Scientist: The feature that stands out on this target is a tyrosine on a loop, an aromatic ring with a polar tip, right where the binder sits. The target is a DUF1801 domain-containing protein from Alphaproteobacteria, and the binder is a 63-residue minibinder. Here are the two starting sequences.

Target: MIFIAVSEARKLTSPPNVTLEKIRAFLLSLPDVTEGMSWDAVSFKVNKKAIVFWNPKYDCPVFKVTMDERDFLLEVDGETFFTTDHHRNYPCILGRPEKLDFDWVKANLMRTWRKQVSKATLKIFDSKN

Starting binder: QSFEEQLREVLRLLTRFMVEIRKIRESGSGEDIEEARLEISTIMMPLYFALDDFEDELAKEAQ

Predicted structure:
Amino acid sequence: MIFIAVSEARKLTSPPNVTLEKIRAFLLSLPDVTEGMSWDAVSFKVNKKAIVFWNPKYDCPVFKVTMDERDFLLEVDGETFFTTDHHRNYPCILGRPEKLDFDWVKANLMRTWRKQVSKATLKIFDSKN
Amino acid sequence: QSFEEQLREVLRLLTRFMVEIRKIRESGSGEDIEEARLEISTIMMPLYFALDDFEDELAKEAQ
């Protein structure tokens, strides 16, 4: 009995696939990205626009997506992605760190950065990669 | 999507923000204040995204 309970507790507390530290390392490797605080939440910005927030209430990232992508993700992967009463009417989505795929996270963050970074910086970035 | 829809969402989020500020001002409990601060953190995220989008829409209309 006790060994079974310990095993299930370990499964419930598995290390997250995605952490604030992983997101920080990836984003700060991109040109012109800054880290700051937006109210009480860690935020990353480029060209004065937010890329992602770390929500302190749910202890998870909040990503920009289109409304169509949000609806798709909620439908096909509701174990990973969710929304809240405050977020549901805007094109953004929350993801559970223990379920998120970091390759998906990097792709989303890159897309948002590319949309928001200056054209001059983007041109230089693309010429080197 | 439309400018009017974006504006309505900003107004809705600001109303929710004001509700939480009022709770902070009226509460004597540290637990209630911390809960309200966490709600404000949550409200501010789509609000920041929406305000960024407003700036983009205004820049497009100015051109």

Which residue is that tyrosine, and what surrounds it?

Colleague: It is Y90 of the target. In the starting model, binder residues P46, F49 and A50 pack against it, and D53 hydrogen-bonds to it. Nearby, the target offers a greasy strand patch around F53 and V62, the aromatic W39, and charged or polar spots at D40, K49, K57, D85 and H86. Most of the contacts come from the binder's second helix, with E9 and R16 reaching in from the first. Keep in mind that both the structures and the effects of the mutations are computed from models of the interface, not measured in an experiment.

Scientist: Start with the first helix. Can you tell me whether predicted binding gets worse or better with E9G?

Colleague: Most likely neither, so E9 stays. In the working design, binder E9 packs on target N89. G9 has no side chain to do that, but its backbone hydrogen-bonds to Y90, and binder L13 now packs on Y90 too. Against that, F49 and D53 lose their contacts with Y90. The gains and losses may roughly cancel.

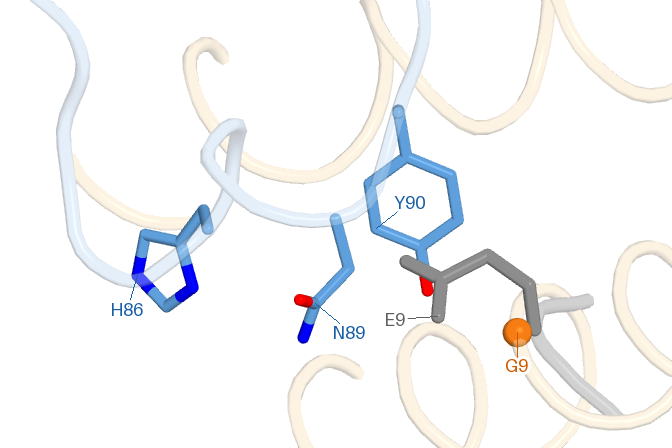
E9G in close-up, with the old side chain gray, the new residue orange and target residues H86, N89 and Y90 blue. Throughout, dashed lines are the polar contacts of just the one model drawn; the description keeps to bonds found in a majority of the models.

Scientist: Next, the second helix. Statement: M45F would impair recognition of the target. True?

Colleague: True, recognition is predicted to be impaired, and M45 stays. That methionine packs on target F53, N55 and V62. The model can't place F45 reliably, so its new contacts can't be read. Phenylalanine is stiffer and bulkier than methionine, which may suit this spot poorly.

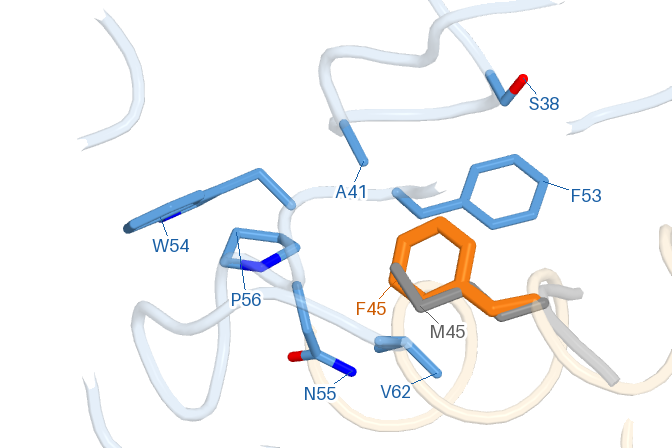
M45F in close-up, with target residues S38, A41, F53, W54, N55, P56 and V62.

Scientist: Does D52Y strengthen or weaken the modelled complex?

Colleague: It weakens it, and by a large margin, so the mutation is dropped. Binder D52 lies against target K49, and its side chain hydrogen-bonds to the backbone of A50. Y52 has no dependable position in the model. The swap removes a negative charge beside a lysine and adds a large ring, and either could be the cause.

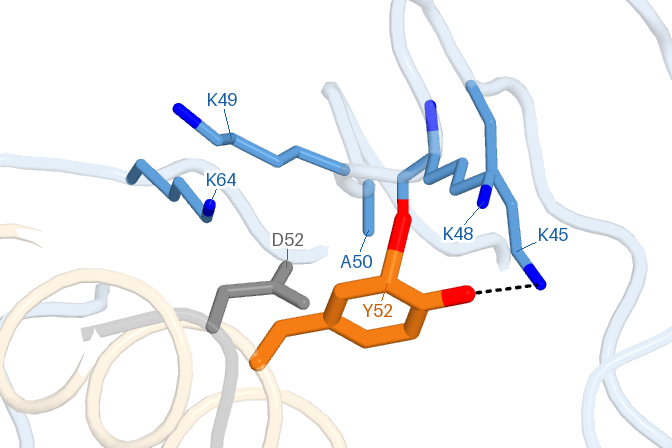
D52Y in close-up, with target residues K45, K48, K49, A50 and K64.

Scientist: Describe how the L38W variant is predicted to bind, compared with the working design.

Colleague: It is expected to bind more weakly, so L38 remains. The leucine packs on target P56 and K57, a small contact on a loop. The model is unsure where W38 goes. Both side chains are largely hydrophobic, so the tryptophan's extra bulk is the likelier problem.

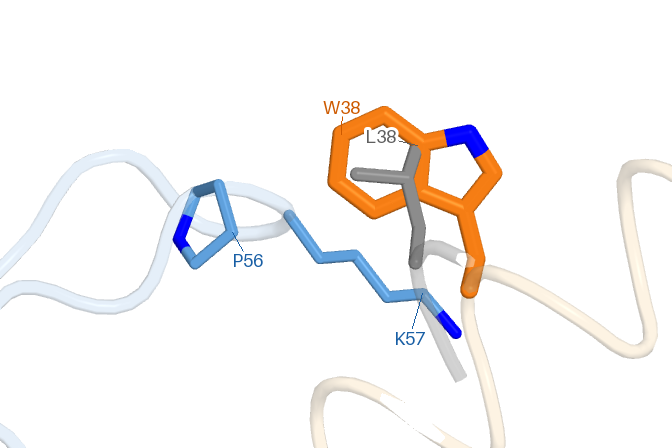
L38W in close-up, with target residues P56 and K57.

Scientist: One residue along, then. Is predicted binding worse or better with E39H?

Colleague: Worse, most likely, and E39 is kept. Binder E39 forms a salt bridge with target K57 and a hydrogen bond to H86. H39 can't be positioned with any certainty. Histidine lacks glutamate's negative charge, so the pairing with K57 is probably what suffers.

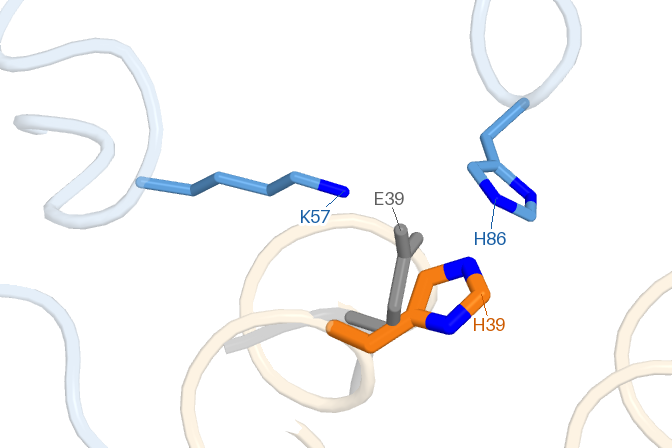
E39H in close-up, with target residues K57 and H86.

Scientist: Back toward Y90. Statement: F49H would impair recognition of the target. True?

Colleague: True, recognition is predicted to be impaired, and severely. The working design keeps F49, which packs on target A50, F53, K64, Y90 and C92 and also makes a backbone hydrogen bond to Y90. For H49 the model offers no trustworthy placement. Histidine is smaller and more polar than phenylalanine, a likely poor match for so much packing.

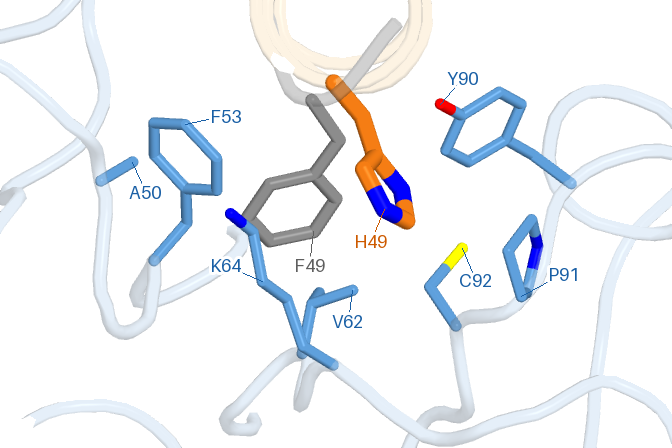
F49H in close-up, the variant laid onto the earlier design's pose, with target residues A50, F53, V62, K64, Y90, P91 and C92.

Scientist: What about a small polar residue at 39? Does E39S strengthen or weaken the modelled complex?

Colleague: It weakens it, so E39 stays again. The starting contacts are the same: a salt bridge with target K57 and a hydrogen bond to H86. S39 is not placed reliably either. Serine is polar but uncharged, and that fits the inference from E39H that the negative charge matters here.

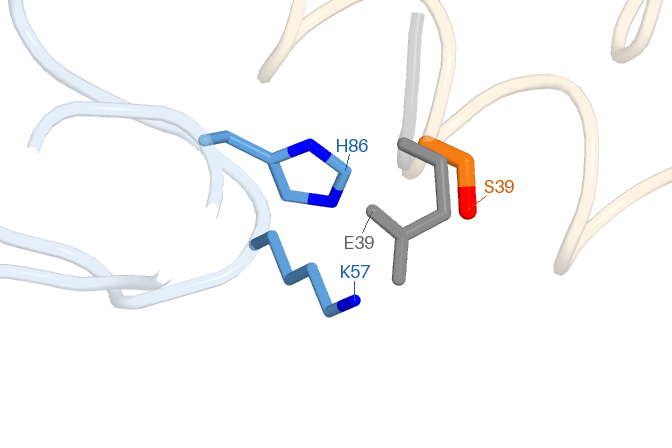
E39S in close-up, with target residues K57 and H86.

Scientist: Return to position 9. Describe how the E9A variant is predicted to bind, compared with the working design.

Colleague: It is expected to bind about as well, so nothing changes. E9 gives up its packing on target N89, while A9 packs on Y90 and makes a backbone hydrogen bond to it. L13 gains packing on Y90, while F49 and D53 lose their contacts there. As with glycine, the trade looks close to even.

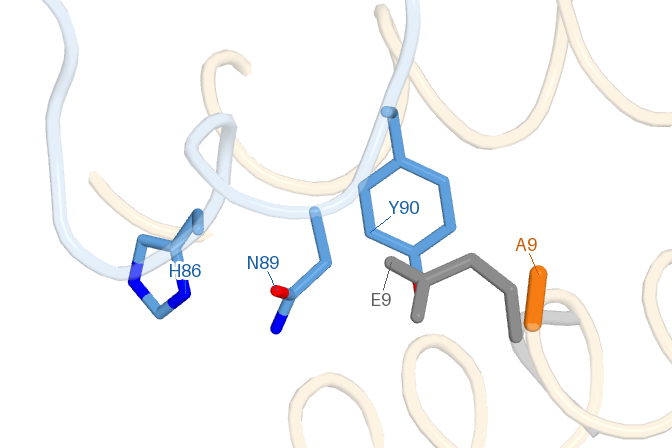
E9A in close-up, with target residues H86, N89 and Y90.

Scientist: R16 looks busier than E9. Does R16T make predicted binding worse or better?

Colleague: Most likely neither, and R16 is retained. That is a surprise from the contacts alone. Binder R16 has a salt bridge with target D85, plus a hydrogen bond and packing on H86. T16, short and uncharged, keeps only a faint touch on H86. The contacts don't explain why so little changes.

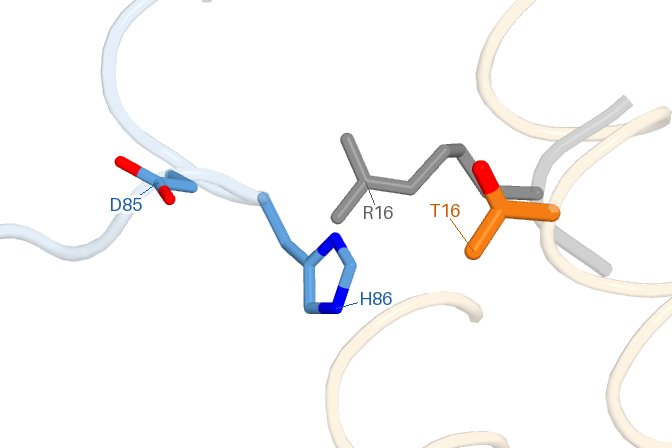
R16T in close-up, with target residues D85 and H86.

Scientist: Now a longer, greasy side chain at 9. Statement: E9M would impair recognition of the target. True?

Colleague: Not true; recognition is predicted to hold steady, and E9 stays. The contact moves from target N89 to Y90, where M9 packs. One contact replaces another, with no clear net benefit.

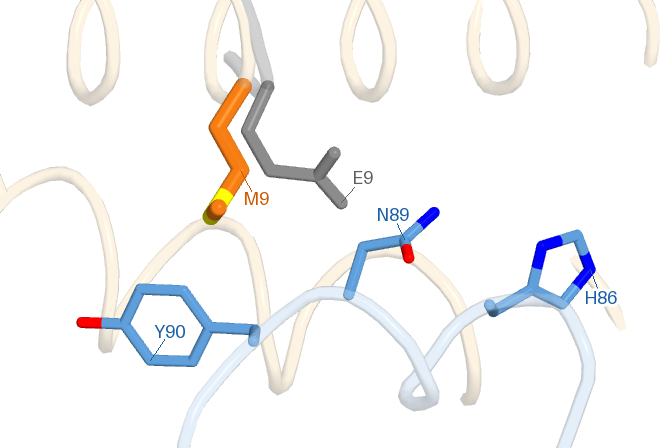
E9M in close-up, with target residues H86, N89 and Y90.

Scientist: And a polar, uncharged one? Does E9N strengthen or weaken the modelled complex?

Colleague: It strengthens it, so N9 joins the working design. N9 packs on target Y90 and makes a backbone hydrogen bond to it, in place of E9's packing on N89. L13 also packs on Y90. Elsewhere, the side chains of Q1 and S41 hydrogen-bond to the backbones of N89 and D40. In exchange, R37 loses a backbone hydrogen bond to W39, and F49 loses its contacts with Y90. Losing the charge can't be the whole reason, since G9, A9 and M9 lose it too. The new Q1 and S41 bonds may help, but that is uncertain.

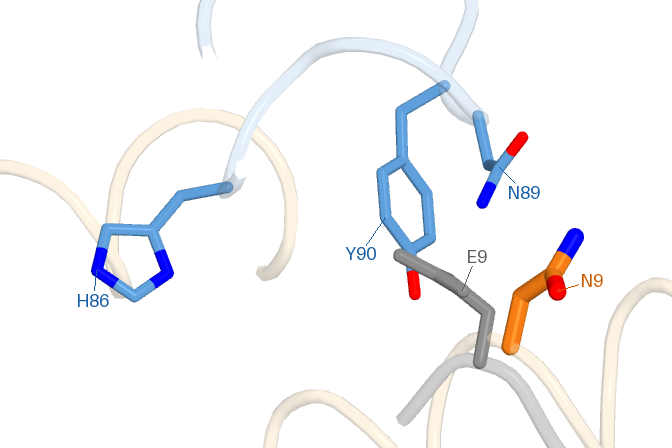
E9N in close-up, with target residues H86, N89 and Y90.

Scientist: With N9 in place, describe how the Y48F variant is predicted to bind, compared with the working design.

Colleague: It is expected to bind more weakly, so Y48 stays. The ring packs on target S38 and F53 before and after, so the direct contacts barely explain the drop. Around it, F17 loses W39, S41 loses its bond to D40, and M45 trades V62 for A41, while E39 gains packing on H86 and A50 on Y90. The only chemical change is the lost hydroxyl, which may matter indirectly.

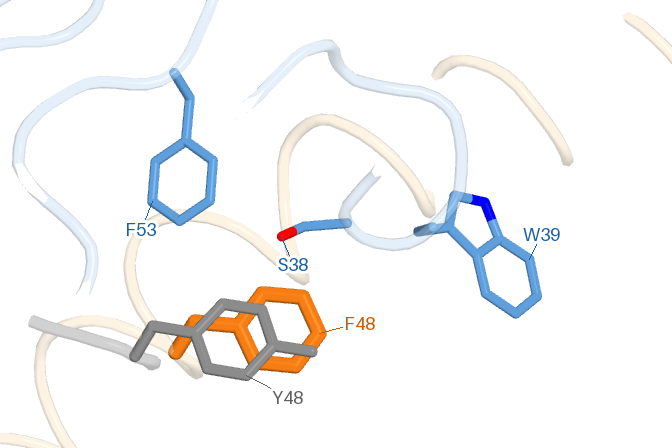
Y48F in close-up, with target residues S38, W39 and F53.

Scientist: Position 45 again, with a side chain closer in size to methionine. Is predicted binding worse or better with M45L?

Colleague: Worse, most likely, and M45 is kept. M45 packs on target F53, N55 and V62, and L45 can't be located with confidence. Leucine is as greasy as methionine, so lost hydrophobicity is not an obvious cause. Its branched shape may fit less well.

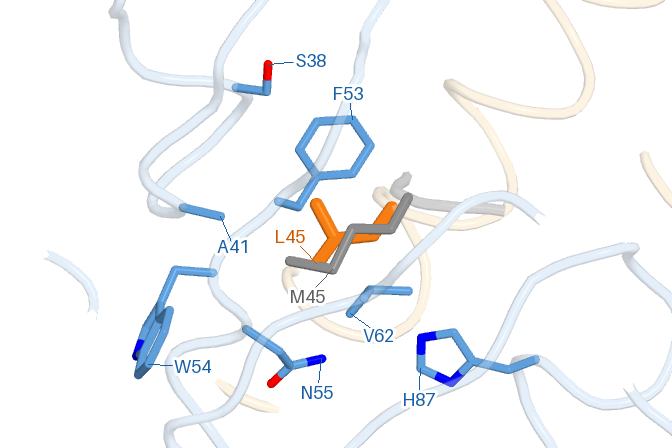
M45L in close-up, with target residues S38, A41, F53, W54, N55, V62 and H87.

Scientist: Statement: F49A would impair recognition of the target. True?

Colleague: True, recognition is predicted to be impaired, again by a large margin, so F49 stays. In the current model it packs on target A50, F53, F63, K64 and C92. A49 has no reliable position. Alanine is far smaller than phenylalanine and probably leaves much of that surface uncovered.

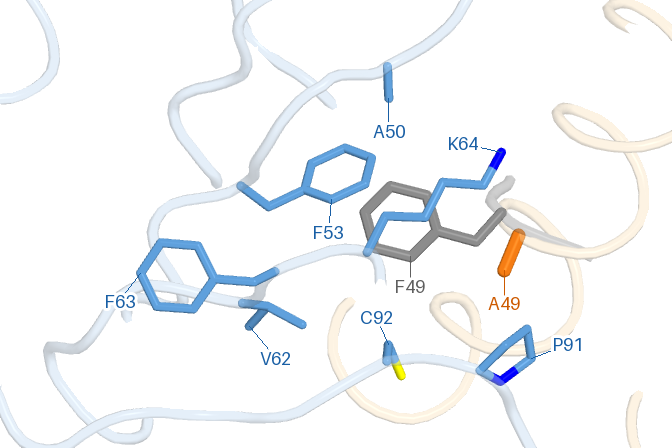
F49A in close-up, the variant laid onto the earlier design's pose, with target residues A50, F53, V62, F63, K64, P91 and C92.

Scientist: Then go larger. Does F49W strengthen or weaken the modelled complex?

Colleague: It strengthens it, and W49 enters the working design beside N9. W49 keeps F49's packing and adds target V62 and Y90. Its side chain hydrogen-bonds to the backbone of A50, and its own backbone bonds to Y90. D53 gains a hydrogen bond to Y90 as well, while N9 and L13 let go of that tyrosine. A larger aromatic surface plausibly accounts for the gain.

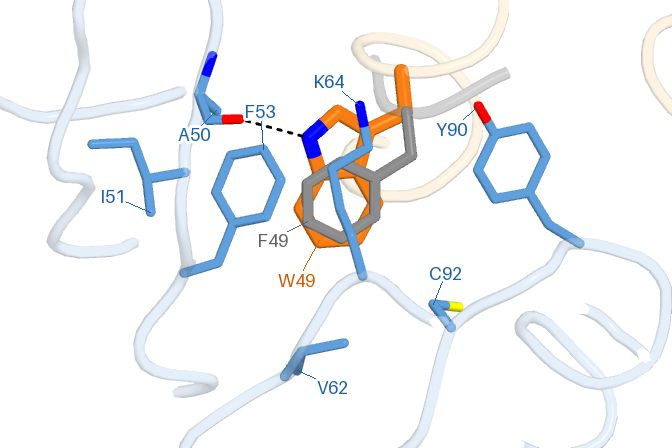
F49W in close-up, with target residues A50, I51, F53, V62, K64, Y90 and C92.

Scientist: One more look at 45, this time with a polar side chain. Describe how the M45N variant is predicted to bind, compared with the working design.

Colleague: It is expected to bind much more tightly, so N45 is carried forward with N9 and W49. N45 still packs on target F53 but gives up V62, and it now hydrogen-bonds to N55 and H87. Beyond it, R12 bonds to the backbone of D85 and R16 forms a salt bridge with D85. There are costs: N9 loses a bond to the backbone of N89, W49 loses its backbone bond to Y90, and E34 sits near D40, which has the same charge. A polar side chain among polar neighbours is a reasonable explanation, though the shifts elsewhere may contribute.

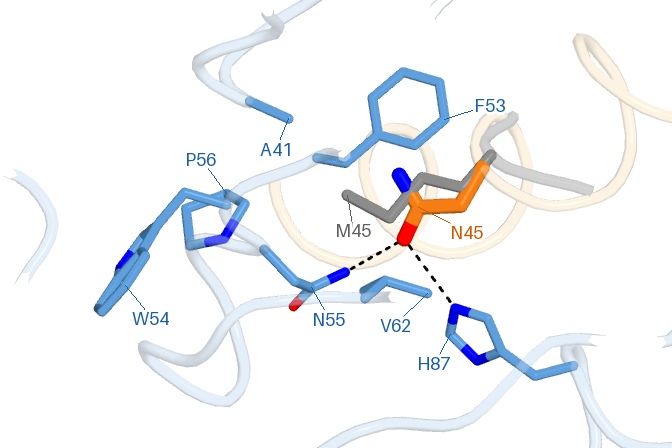
M45N in close-up, with target residues A41, F53, W54, N55, P56, V62 and H87.

Scientist: So which design comes out on top?

Colleague: The last one, E9N/M45N/F49W, predicted to bind far better than the starting design.

Final binder: QSFEEQLRNVLRLLTRFMVEIRKIRESGSGEDIEEARLEISTIMNPLYWALDDFEDELAKEAQ

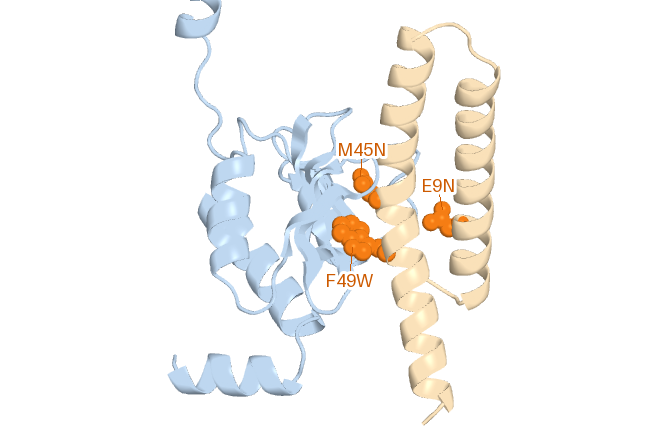
The whole final complex, target pale blue and binder pale orange, with the side chains that differ from the start as orange spheres.

Scientist: What does this target want from a binder, then?

Colleague: The predictions favor a large aromatic at 49, to cover the target surface from A50 and F53 across to Y90 and C92. Tryptophan does better than phenylalanine, and histidine and alanine do far worse. At 45 they favor asparagine, which can pack on F53 and still bond to N55 and H87; phenylalanine and leucine both fall short of methionine there. That asparagine is tried only with N9 and W49 present, so its benefit may depend on them.

Scientist: And the charged positions?

Colleague: Keep a negative charge at 39, facing target K57 and H86, since both neutral or weakly basic replacements look worse. Aspartate at 52, beside K49, also seems worth keeping, though tyrosine is the only alternative tried. R16 is less clear: threonine costs nothing noticeable in the starting design, yet the arginine pairs with D85 in the final one.

Scientist: What should a designer avoid?

Colleague: Extra bulk at 38, where leucine sits on P56 and K57 and tryptophan is predicted to do worse, and trimming the hydroxyl from Y48, even though the contacts don't show why it matters. Position 9 is tolerant: glycine, alanine and methionine match glutamate, and only asparagine looks better. The broad lesson is to match each part of the site: a wide aromatic for the greasy patch, a polar side chain near N55 and H87, and negative charge beside the lysines.